# Mutating a nanobody against a helix-hairpin-helix protein

The target is a helix-hairpin-helix DNA-binding motif class 1 domain-containing protein from a marine sediment metagenome.

Target sequence: MIGFIKGKLAIKSTEYVLVDVNGVGYQIFISLKTLLSLPKVGNEIIFYTYTYLRDDSLRLYGFLNKEDKKMFENLLQISGIGPKVALAVHSVFNSNEFKEAILNQDVDLIRTIPGVGKKTALRLILELREKLELPELEKITKVEIPDKVLVIMKEAKQALRNLGFKPSEINESLEGFPTEGEQVITIEKFIRYALKNLRGY

Starting nanobody, numbered sequentially along the chain: EVQLLESGGGLVQPGGSLRLSCAASGRIDIIYLMAWFRQAPGKERELVSEIRIGGYTNYADSVKGRFTISRDNSKNTLYLQMNSLKPEDTAVYYCNAYVRVGGELDLYWGQGTLVTVSS

The two are predicted to dock like this:
């Protein structure tokens, strides 16, 4: 499979680009969001590509970073999600925004994606929330926070998600939990605090 | 027909401030993204800042900490607060919007507004 294409940007359109690699023009399908980020024709560019193979056709789908390609791959694993809808997700959201919307179970926001109705939005949330991570938060917290507290918080949030609570409800329910000066912080204390604050439970 | 109308450009001294506005008009179902681009004489058009559905913002490195993008959803108006302006910020500034109109995704550009930073 073709993992990336490096060459000169030869043609832009709203649906695809041609990248010239030593006289071979590769057609790479892109989102409109990606079109906005492209340099002028003639400049060198790298696309991370996904090879989409059907019986009688081959298409390359292109992304400017690996995270967006990975999100596209994850979307294609969902029954009923084709490349058109998967590109539309990438056009509306970056990877972190989409992960956040999925984890927060924000059906109304997800339904704004072209080709995504209520049923499809709920299926996206159901199938993706356990596959997704919050990868970019680590860059913000590159301080080596010791991190029995962070591990406990992650476990508590996961336990609350397994009980059927929404990520947004969980995050709000833990707001103000005292982490400073506490000698013993346990998963049970986090869960008990969160359940006190959750509406209707 | 969707139209984007920029305003707020002008001549300003180095260290000064300007606020650009972009009003989106016409029938728009959803605005996914609004952005400011700029093009200096003899240079390529470059992204300055964007604001996306869901509230995410992004800034070019050259303007981080000096420029602030915001949007008034009740007026469909995009703003760019530009502080601590430098001569290298001199450019035509373009508003851009990625929207849904009649169920279709489409891209719109404004005509641009000139910002000149010189003494």
């Amino acid at each position: 499979m073709i993992g990336f294409i490096k060459g000169k940007l030869a043609i832009k359109s709203t649906e695809y680009v041609l990248v010239d690699v030593n006289g071979v023009g590769y057609q790479i399908f892109i989102s409109l969001k990606t079109l906005l980020s492209l340099p002028k024709v003639g400049n060198e560019i790298i696309f991370y590509t996904y090879t989409y193979l059907r019986d009688d056709s081959l298409r390359l789908y292109g992304f400017l970073n690996k995270e967006d390609k990975k999100m596209f791959e994850n979307l294609l694993q969902i029954s009923g999600i084709g490349p058109k809808v998967a590109l539309a997700v990438h056009s509306v959201f970056n990877s972190n925004e989409f992960k956040e919307a999925i984890l927060n179970q924000d059906v109304d926001l997800i339904r704004t994606i072209p080709g995504v109705g209520k049923k499809t939005a709920l299926r996206l949330i159901l199938e993706l929330r356990e596959k997704l991570e919050l990868p970019e938060l680590e860059k913000i917290t590159k301080v080596e926070i010791p991190d029995k507290v962070l591990v406990i918080m992650k476990e508590a949030k996961q336990a609350l998600r397994n009980l059927g609570f929404k990520p947004s409800e969980i995050n709000e329910s833990l707001e103000g939990f005292p982490t400073e000066g506490e000698q013993v912080i346990t998963i049970e204390k986090f869960i008990r605090y969160a359940l006190k604050n959750l509406r209707g439970y | 027909e969707v139209q984007l109308l920029e305003s707020g450009g002008g001549l300003v001294q180095p260290g000064g401030s300007l606020r650009l506005s972009c009003a989106a008009s016409g029938r728009i179902d959803i605005i996914y993204l609004m952005a400011w681009f700029r093009q200096a004489p003899g240079k390529e058009r470059e992204l300055v800042s964007e604001i996306r559905i869901g509230g995410y913002t992004n800034y070019a490195d050259s303007v981080k900490g000096r420029f602030t993008i915001s949007r008034d959803n009740s007026k469909n108006t995009l703003y760019l607060q530009m502080n601590s302006l430098k001569p290298e910020d001199t450019a035509v500034y373009y508003c851009n919007a990625y929207v849904r109109v009649g169920g279709e995704l489409d891209l719109y550009w404004g005509q641009g507004t000139l910002v000149t930073v010189s003494s």

All structures and binding outcomes here are computed, and none has been checked by experiment.

## Mutant 1: R52G

The first template is the starting nanobody, which has no reliable pose, so CDR2 residue R52 has no known partners. Removing its side chain leaves predicted binding about the same, and the placement stays uncertain.

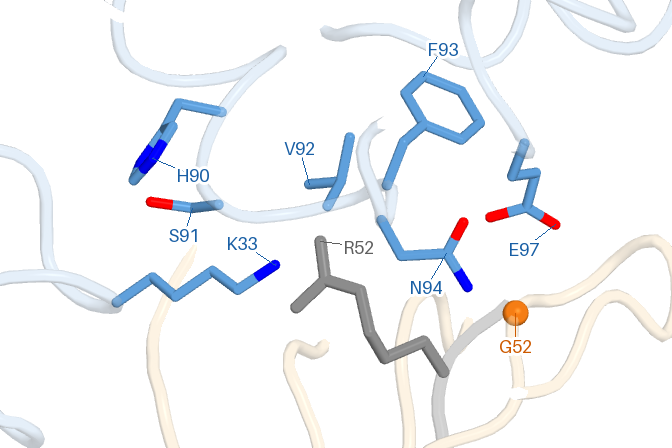
R52G near target K33, S91, V92 and E97, with the old side chain gray, the new one orange and target residues blue. These views use one predicted model apiece and draw its polar contacts as dashes; some don't hold up in repeat predictions, and the text doesn't count them.

## Mutant 2: Y56R

Y56, also in CDR2, likewise has no assignable contacts. Arginine here is predicted to weaken binding. No dependable pose emerges to explain why.

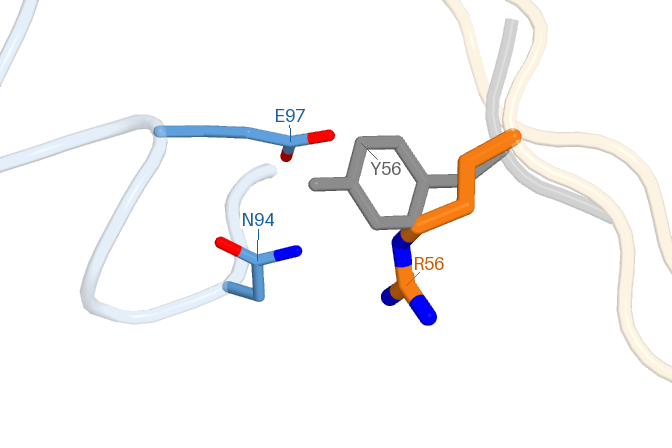
Y56R with target N94 and E97.

## Mutant 3: Y32M

Methionine replaces CDR1 residue Y32, whose partners are also unknown. The mutant ranks worse, and its pose is too uncertain to suggest a cause.

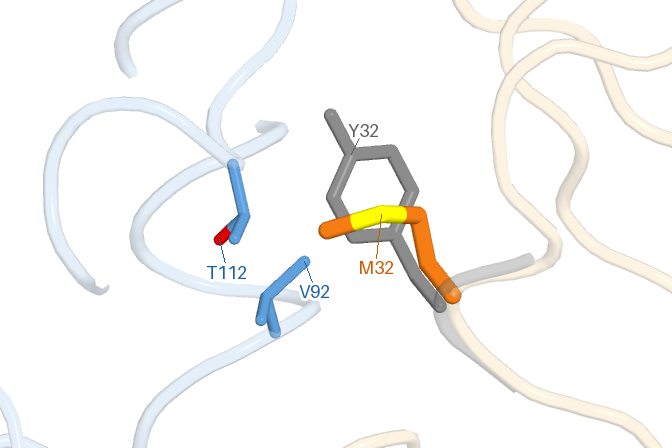
Y32M with target V92 and T112.

## Mutant 4: Y98M

The same substitution goes into CDR3, where Y98 has no established contacts. Predicted binding is far stronger, and this becomes the template. A credible pose appears, with M98 against target L32 and S91. A slim, flexible, nonpolar side chain probably fits between these helical residues more easily than a rigid ring.

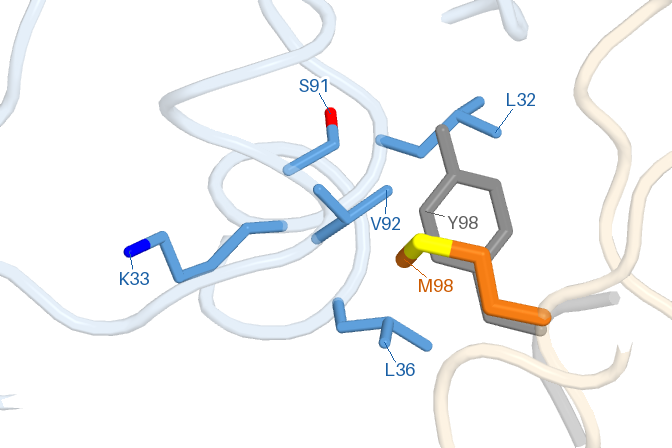
Y98M among target L32, K33, L36, S91 and V92.

## Mutant 5: Y56Q

In the template, Y56 rests on target N94 and E97. Glutamine ranks about the same and is not kept. It touches only E97, suggesting that this polar patch does not require an aromatic ring.

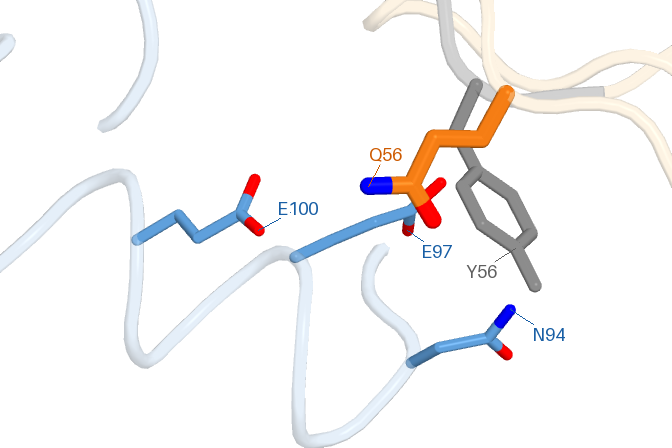
Y56Q with target N94, E97 and E100.

## Mutant 6: R100Y

R100 in CDR3 only grazes target T112 and P114. With tyrosine, predicted binding hardly changes, and the template stands. The ring lies against P114, but binder I30 and I53 lose target T112 and L109, respectively. These losses may offset the new packing and the end of a like-charge approach between binder R52 and target K33.

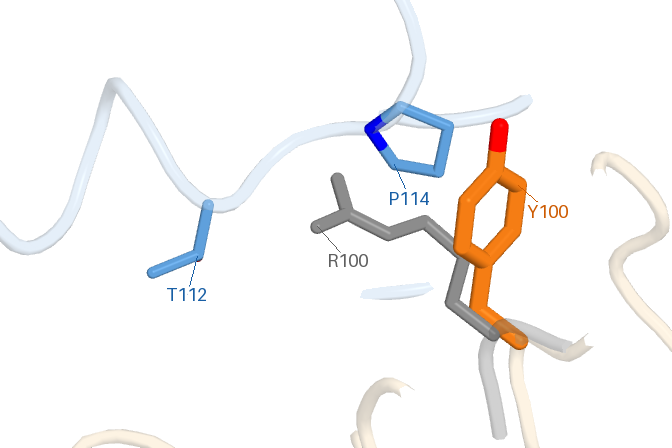
R100Y with target T112 and P114.

## Mutant 7: R52T, I53L, R100Q

R52 hydrogen-bonds to the backbone of target S91 and V92 and lies against F93 and E97. Its CDR2 neighbor I53 contacts target L109, while R100 brushes T112 and P114. The triple mutant is predicted to bind far worse. It has no trustworthy pose, and the cause cannot be traced to one mutation.

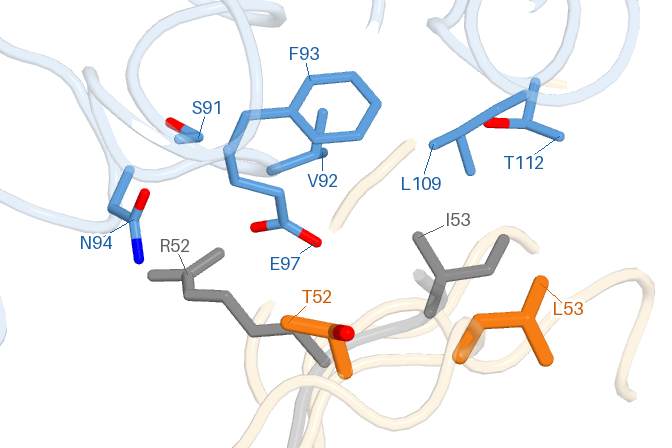
R52T and I53L with target S91, V92, E97 and L109.

## Mutant 8: L107S

L107 in CDR3 sits on target L32 and L36. Serine is predicted to weaken binding. It still reaches both leucines, but binder F37 loses target L36 and binder R52 loses its bond to target S91. A small polar group is probably poor cover for this hydrophobic helix face.

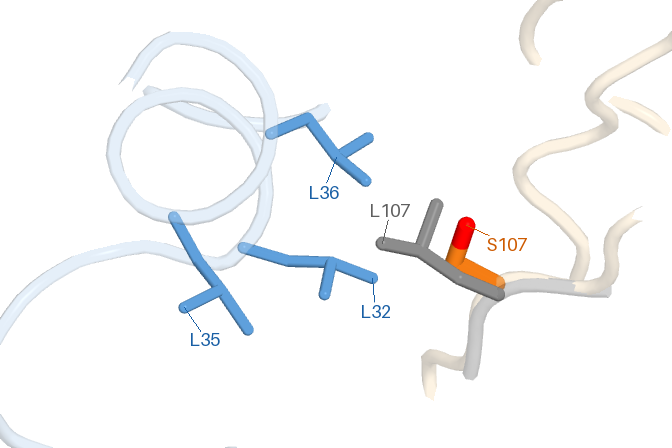
L107S with target L32, L35 and L36.

## Mutant 9: Y32R, M98F, R100Q

Y32 contacts target V92, T112 and P114 and hydrogen-bonds to the T112 backbone. M98 meets target L32 and S91, and R100 skims T112 and P114. Predicted binding is far weaker.

The nanobody shifts to another pose. R32 touches target L126 and forms a salt bridge with E130, F98 meets target Q105, L122, I125 and L126, and Q100 has no lasting partner. Changing two well-seated residues together may undo the original fit.

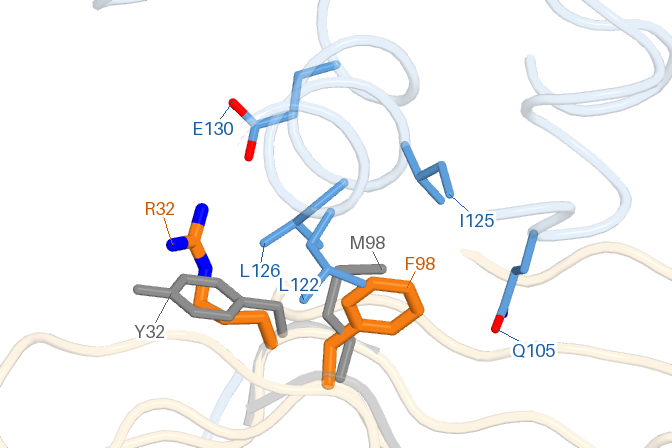
M98F and Y32R with target Q105, L122, I125, L126 and E130.

## Mutant 10: N96F

Binder N96, at the base of CDR3, makes only marginal contact with target L36. Phenylalanine ranks worse. It does pack against L36, but binder F37 loses that leucine and binder R52 loses its bond to target S91. The ring may crowd out an existing partner.

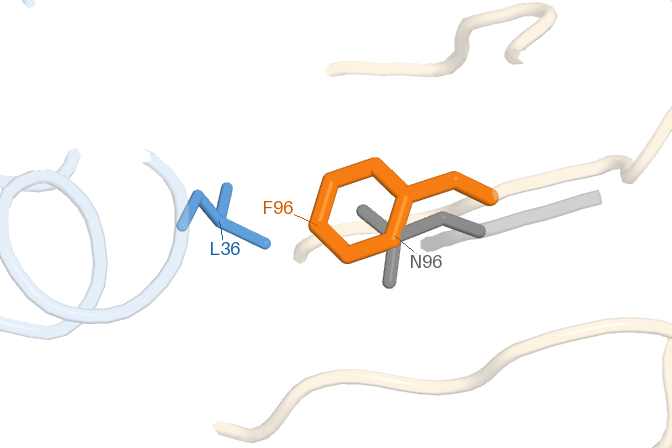
N96F with target L36.

## Mutant 11: R52T, G54A, L105A

R52 bonds to the backbone of target S91 and V92, and G54 in CDR2 just reaches target E97. L105 in CDR3 nestles among target L32, A88, V92 and P114. Together the mutations are predicted to weaken binding greatly.

T52 and the A54 backbone both hydrogen-bond to target E97, but A105 only skims its surroundings and binder I53 loses target L109. Lost hydrophobic packing is a plausible cause, though L105A is not tested alone.

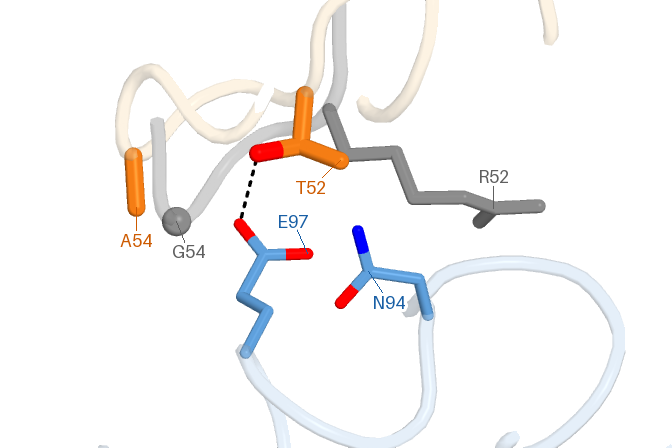
R52T and G54A with target N94 and E97.

## Mutant 12: Y32F, R52L, Y56F

Y32 bonds to the backbone of target T112, R52 bonds to that of S91 and V92, and Y56 leans on N94 and E97. This mutant ranks far worse, and no reliable pose remains. All three replacements remove side-chain hydrogen-bond donors, which may matter, but their effects cannot be separated.

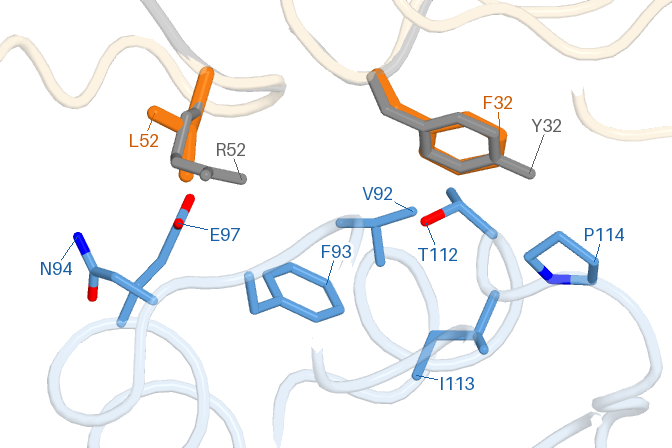
R52L and Y32F with target V92, F93, E97 and T112.

## Mutant 13: G54N

G54 has only a glancing contact with target E97. Asparagine leaves predicted binding about level and is not retained. It engages E97 no more closely than glycine does. Binder R52 moves away from the like charge of target K33 but also loses its bond to S91 and its packing on F93.

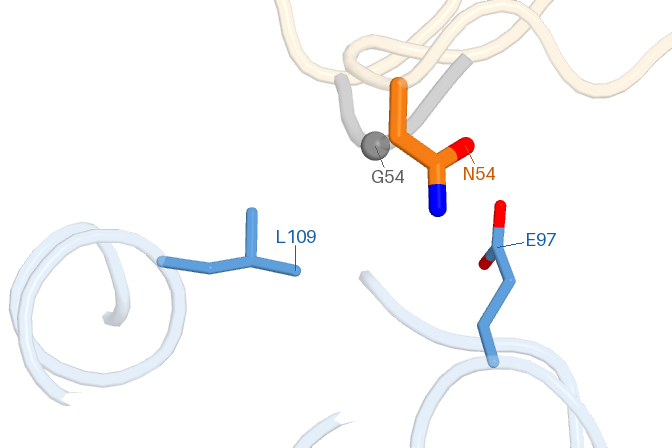
G54N with target E97 and L109.

## Mutant 14: G54L

Leucine now replaces the same glycine at the edge of target E97. The mutant is predicted to bind better and becomes the template.

L54 packs against target E97, E100 and L109, and the backbones of binder I53 and L54 hydrogen-bond to E97. Binder Y32 gains a bond to target T112, although binder F37 and R52 lose some contacts. Leucine probably supplies nonpolar reach that glycine and asparagine lack, covering target L109 and the carbon stems of the glutamates.

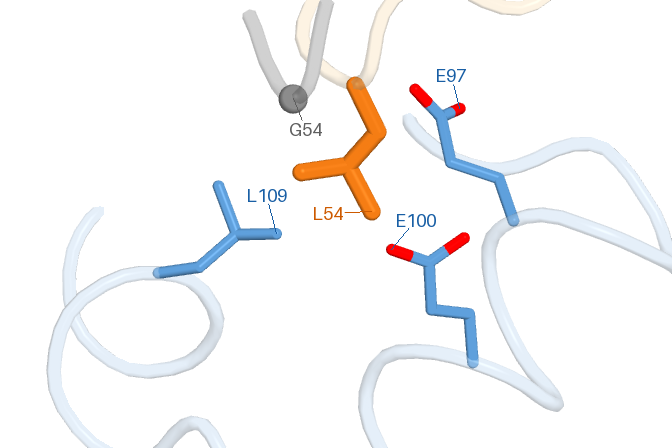
G54L with target E97, E100 and L109.

## Mutant 15: Y32N, L54V, Y56S

In this template, Y32 touches target V92 and bonds twice to T112, while L54 covers E97, E100 and L109. Y56 lies on target N96, E97 and E100, hydrogen-bonding to the last. With all three shortened, predicted binding is much weaker.

N32 keeps only target V92, and V54 contacts F93, E97 and L109. S56 bonds to target E97, but the backbone bonds from binder positions 53 and 54 disappear. Weaker anchoring at T112 and E97 may outweigh the new bonds that binder R52 and R100 make to the target backbone.

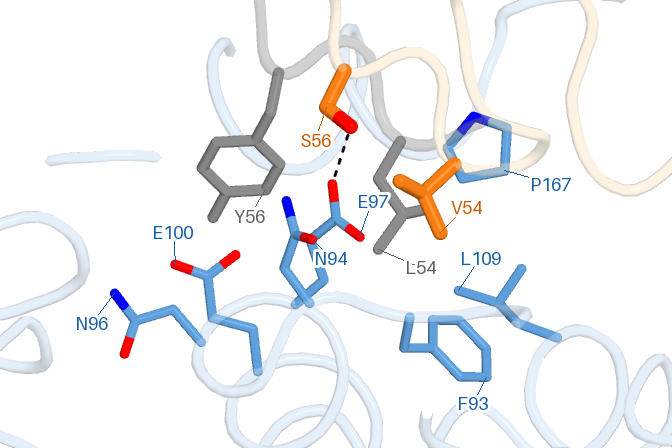
L54V and Y56S with target F93, N94, E97, E100 and L109.

## Mutant 16: R52G

R52 now bonds to the backbone of target V92, touches N94 and forms a salt bridge with E97. Glycine again ranks about the same, so the template is unchanged. G52 hardly meets the target, but binder L33 gains target V92 and F93, and binder F37 regains L36. Closer hydrophobic packing seems to compensate for the lost polar bonds.

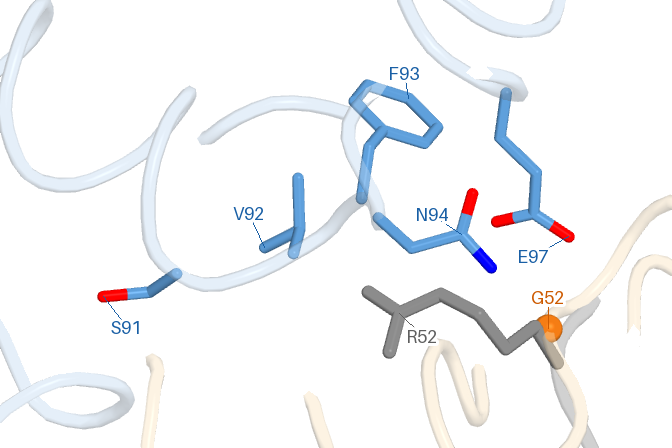
R52G with target V92, F93, N94 and E97.

## Mutant 17: L33I, R52G, Y56S

L33 in CDR1 has no consistent partner. R52 engages target V92, N94 and E97, and Y56 covers target N96, E97 and E100. The combination is predicted to strengthen binding, and all three mutations enter the template.

I33 packs against target V92 and F93, while G52 merely brushes E97. S56 hydrogen-bonds to target N94 and E97, and the backbones of binder G55 and S56 also bond to E97. Binder F37 and N96 settle onto target L36. Smaller CDR2 side chains may let the loop close around E97. R52G alone makes little difference, and Y56S also appears in the poorly ranked mutant 15, so no single mutation can take the credit.

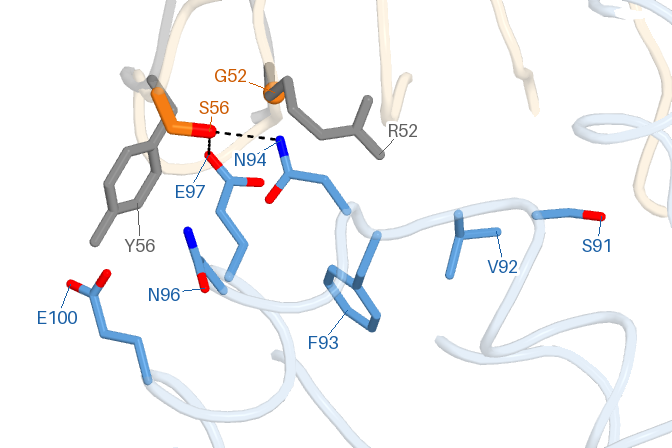
Y56S and R52G with target V92, F93, N94, E97 and E100.

## Mutant 18: Y32V, I33L, I53V

Y32 contacts target V92 and bonds twice to T112, and I33 rests on V92 and F93. I53 touches target L109 and bonds through its backbone to E97. Predicted binding is far weaker, and the pose becomes uncertain. Losing the tyrosine's reach and hydroxyl could contribute, but the mutations are not tested separately.

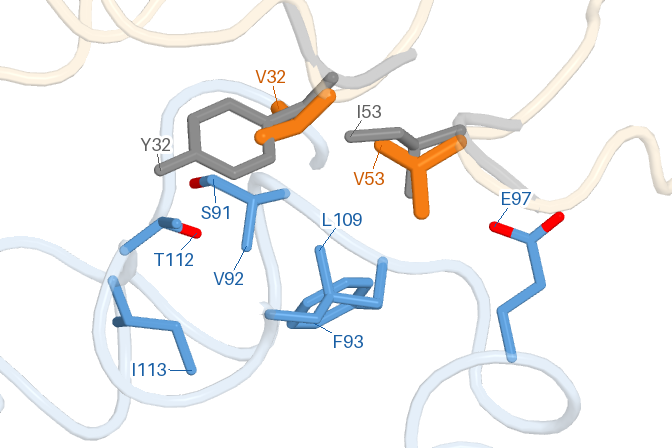
Y32V and I53V with target V92, F93, E97, L109 and T112.

## The best design

Mutant 17 is best overall, carrying L33I, R52G, G54L, Y56S and Y98M. It has a confident modelled interface and is predicted to bind far better than the start.

Final sequence: EVQLLESGGGLVQPGGSLRLSCAASGRIDIIYIMAWFRQAPGKERELVSEIGILGSTNYADSVKGRFTISRDNSKNTLYLQMNSLKPEDTAVYYCNAMVRVGGELDLYWGQGTLVTVSS

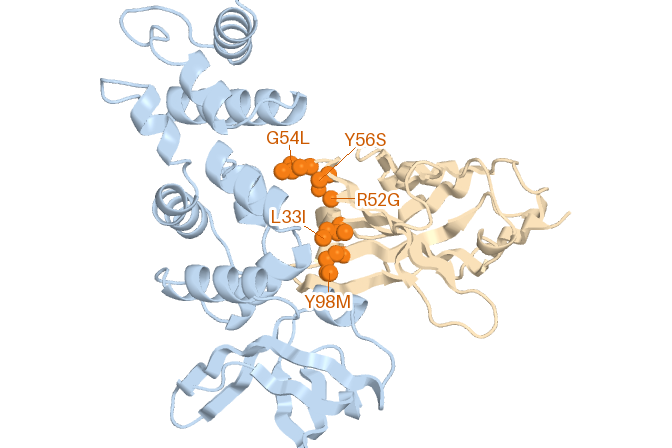
The whole final complex, with the target pale blue, the binder pale orange and side chains that differ from the start as orange spheres.

## What this target wants from a binder

The predictions favor nonpolar cover for target L32, L36, A88, V92 and F93. Binder M98, L105, L107 and I33 provide it, helped by framework F37 and W109. Flexible methionine at binder position 98 is the clearest single gain.

Around target E97, they favor a CDR2 whose backbone hydrogen-bonds to the glutamate from positions 53 to 56. I53 and L54 cover target L109, and a small glycine at 52 and polar serine at 56 work in combination with I33. Binder Y32 holds target T112, and every mutant that replaces it ranks worse, though most carry other changes.

The predictions argue against serine at binder position 107, phenylalanine at 96, and bulk added at the expense of neighboring contacts. They also disfavor gaining polar bonds at the cost of well-packed hydrophobic side chains.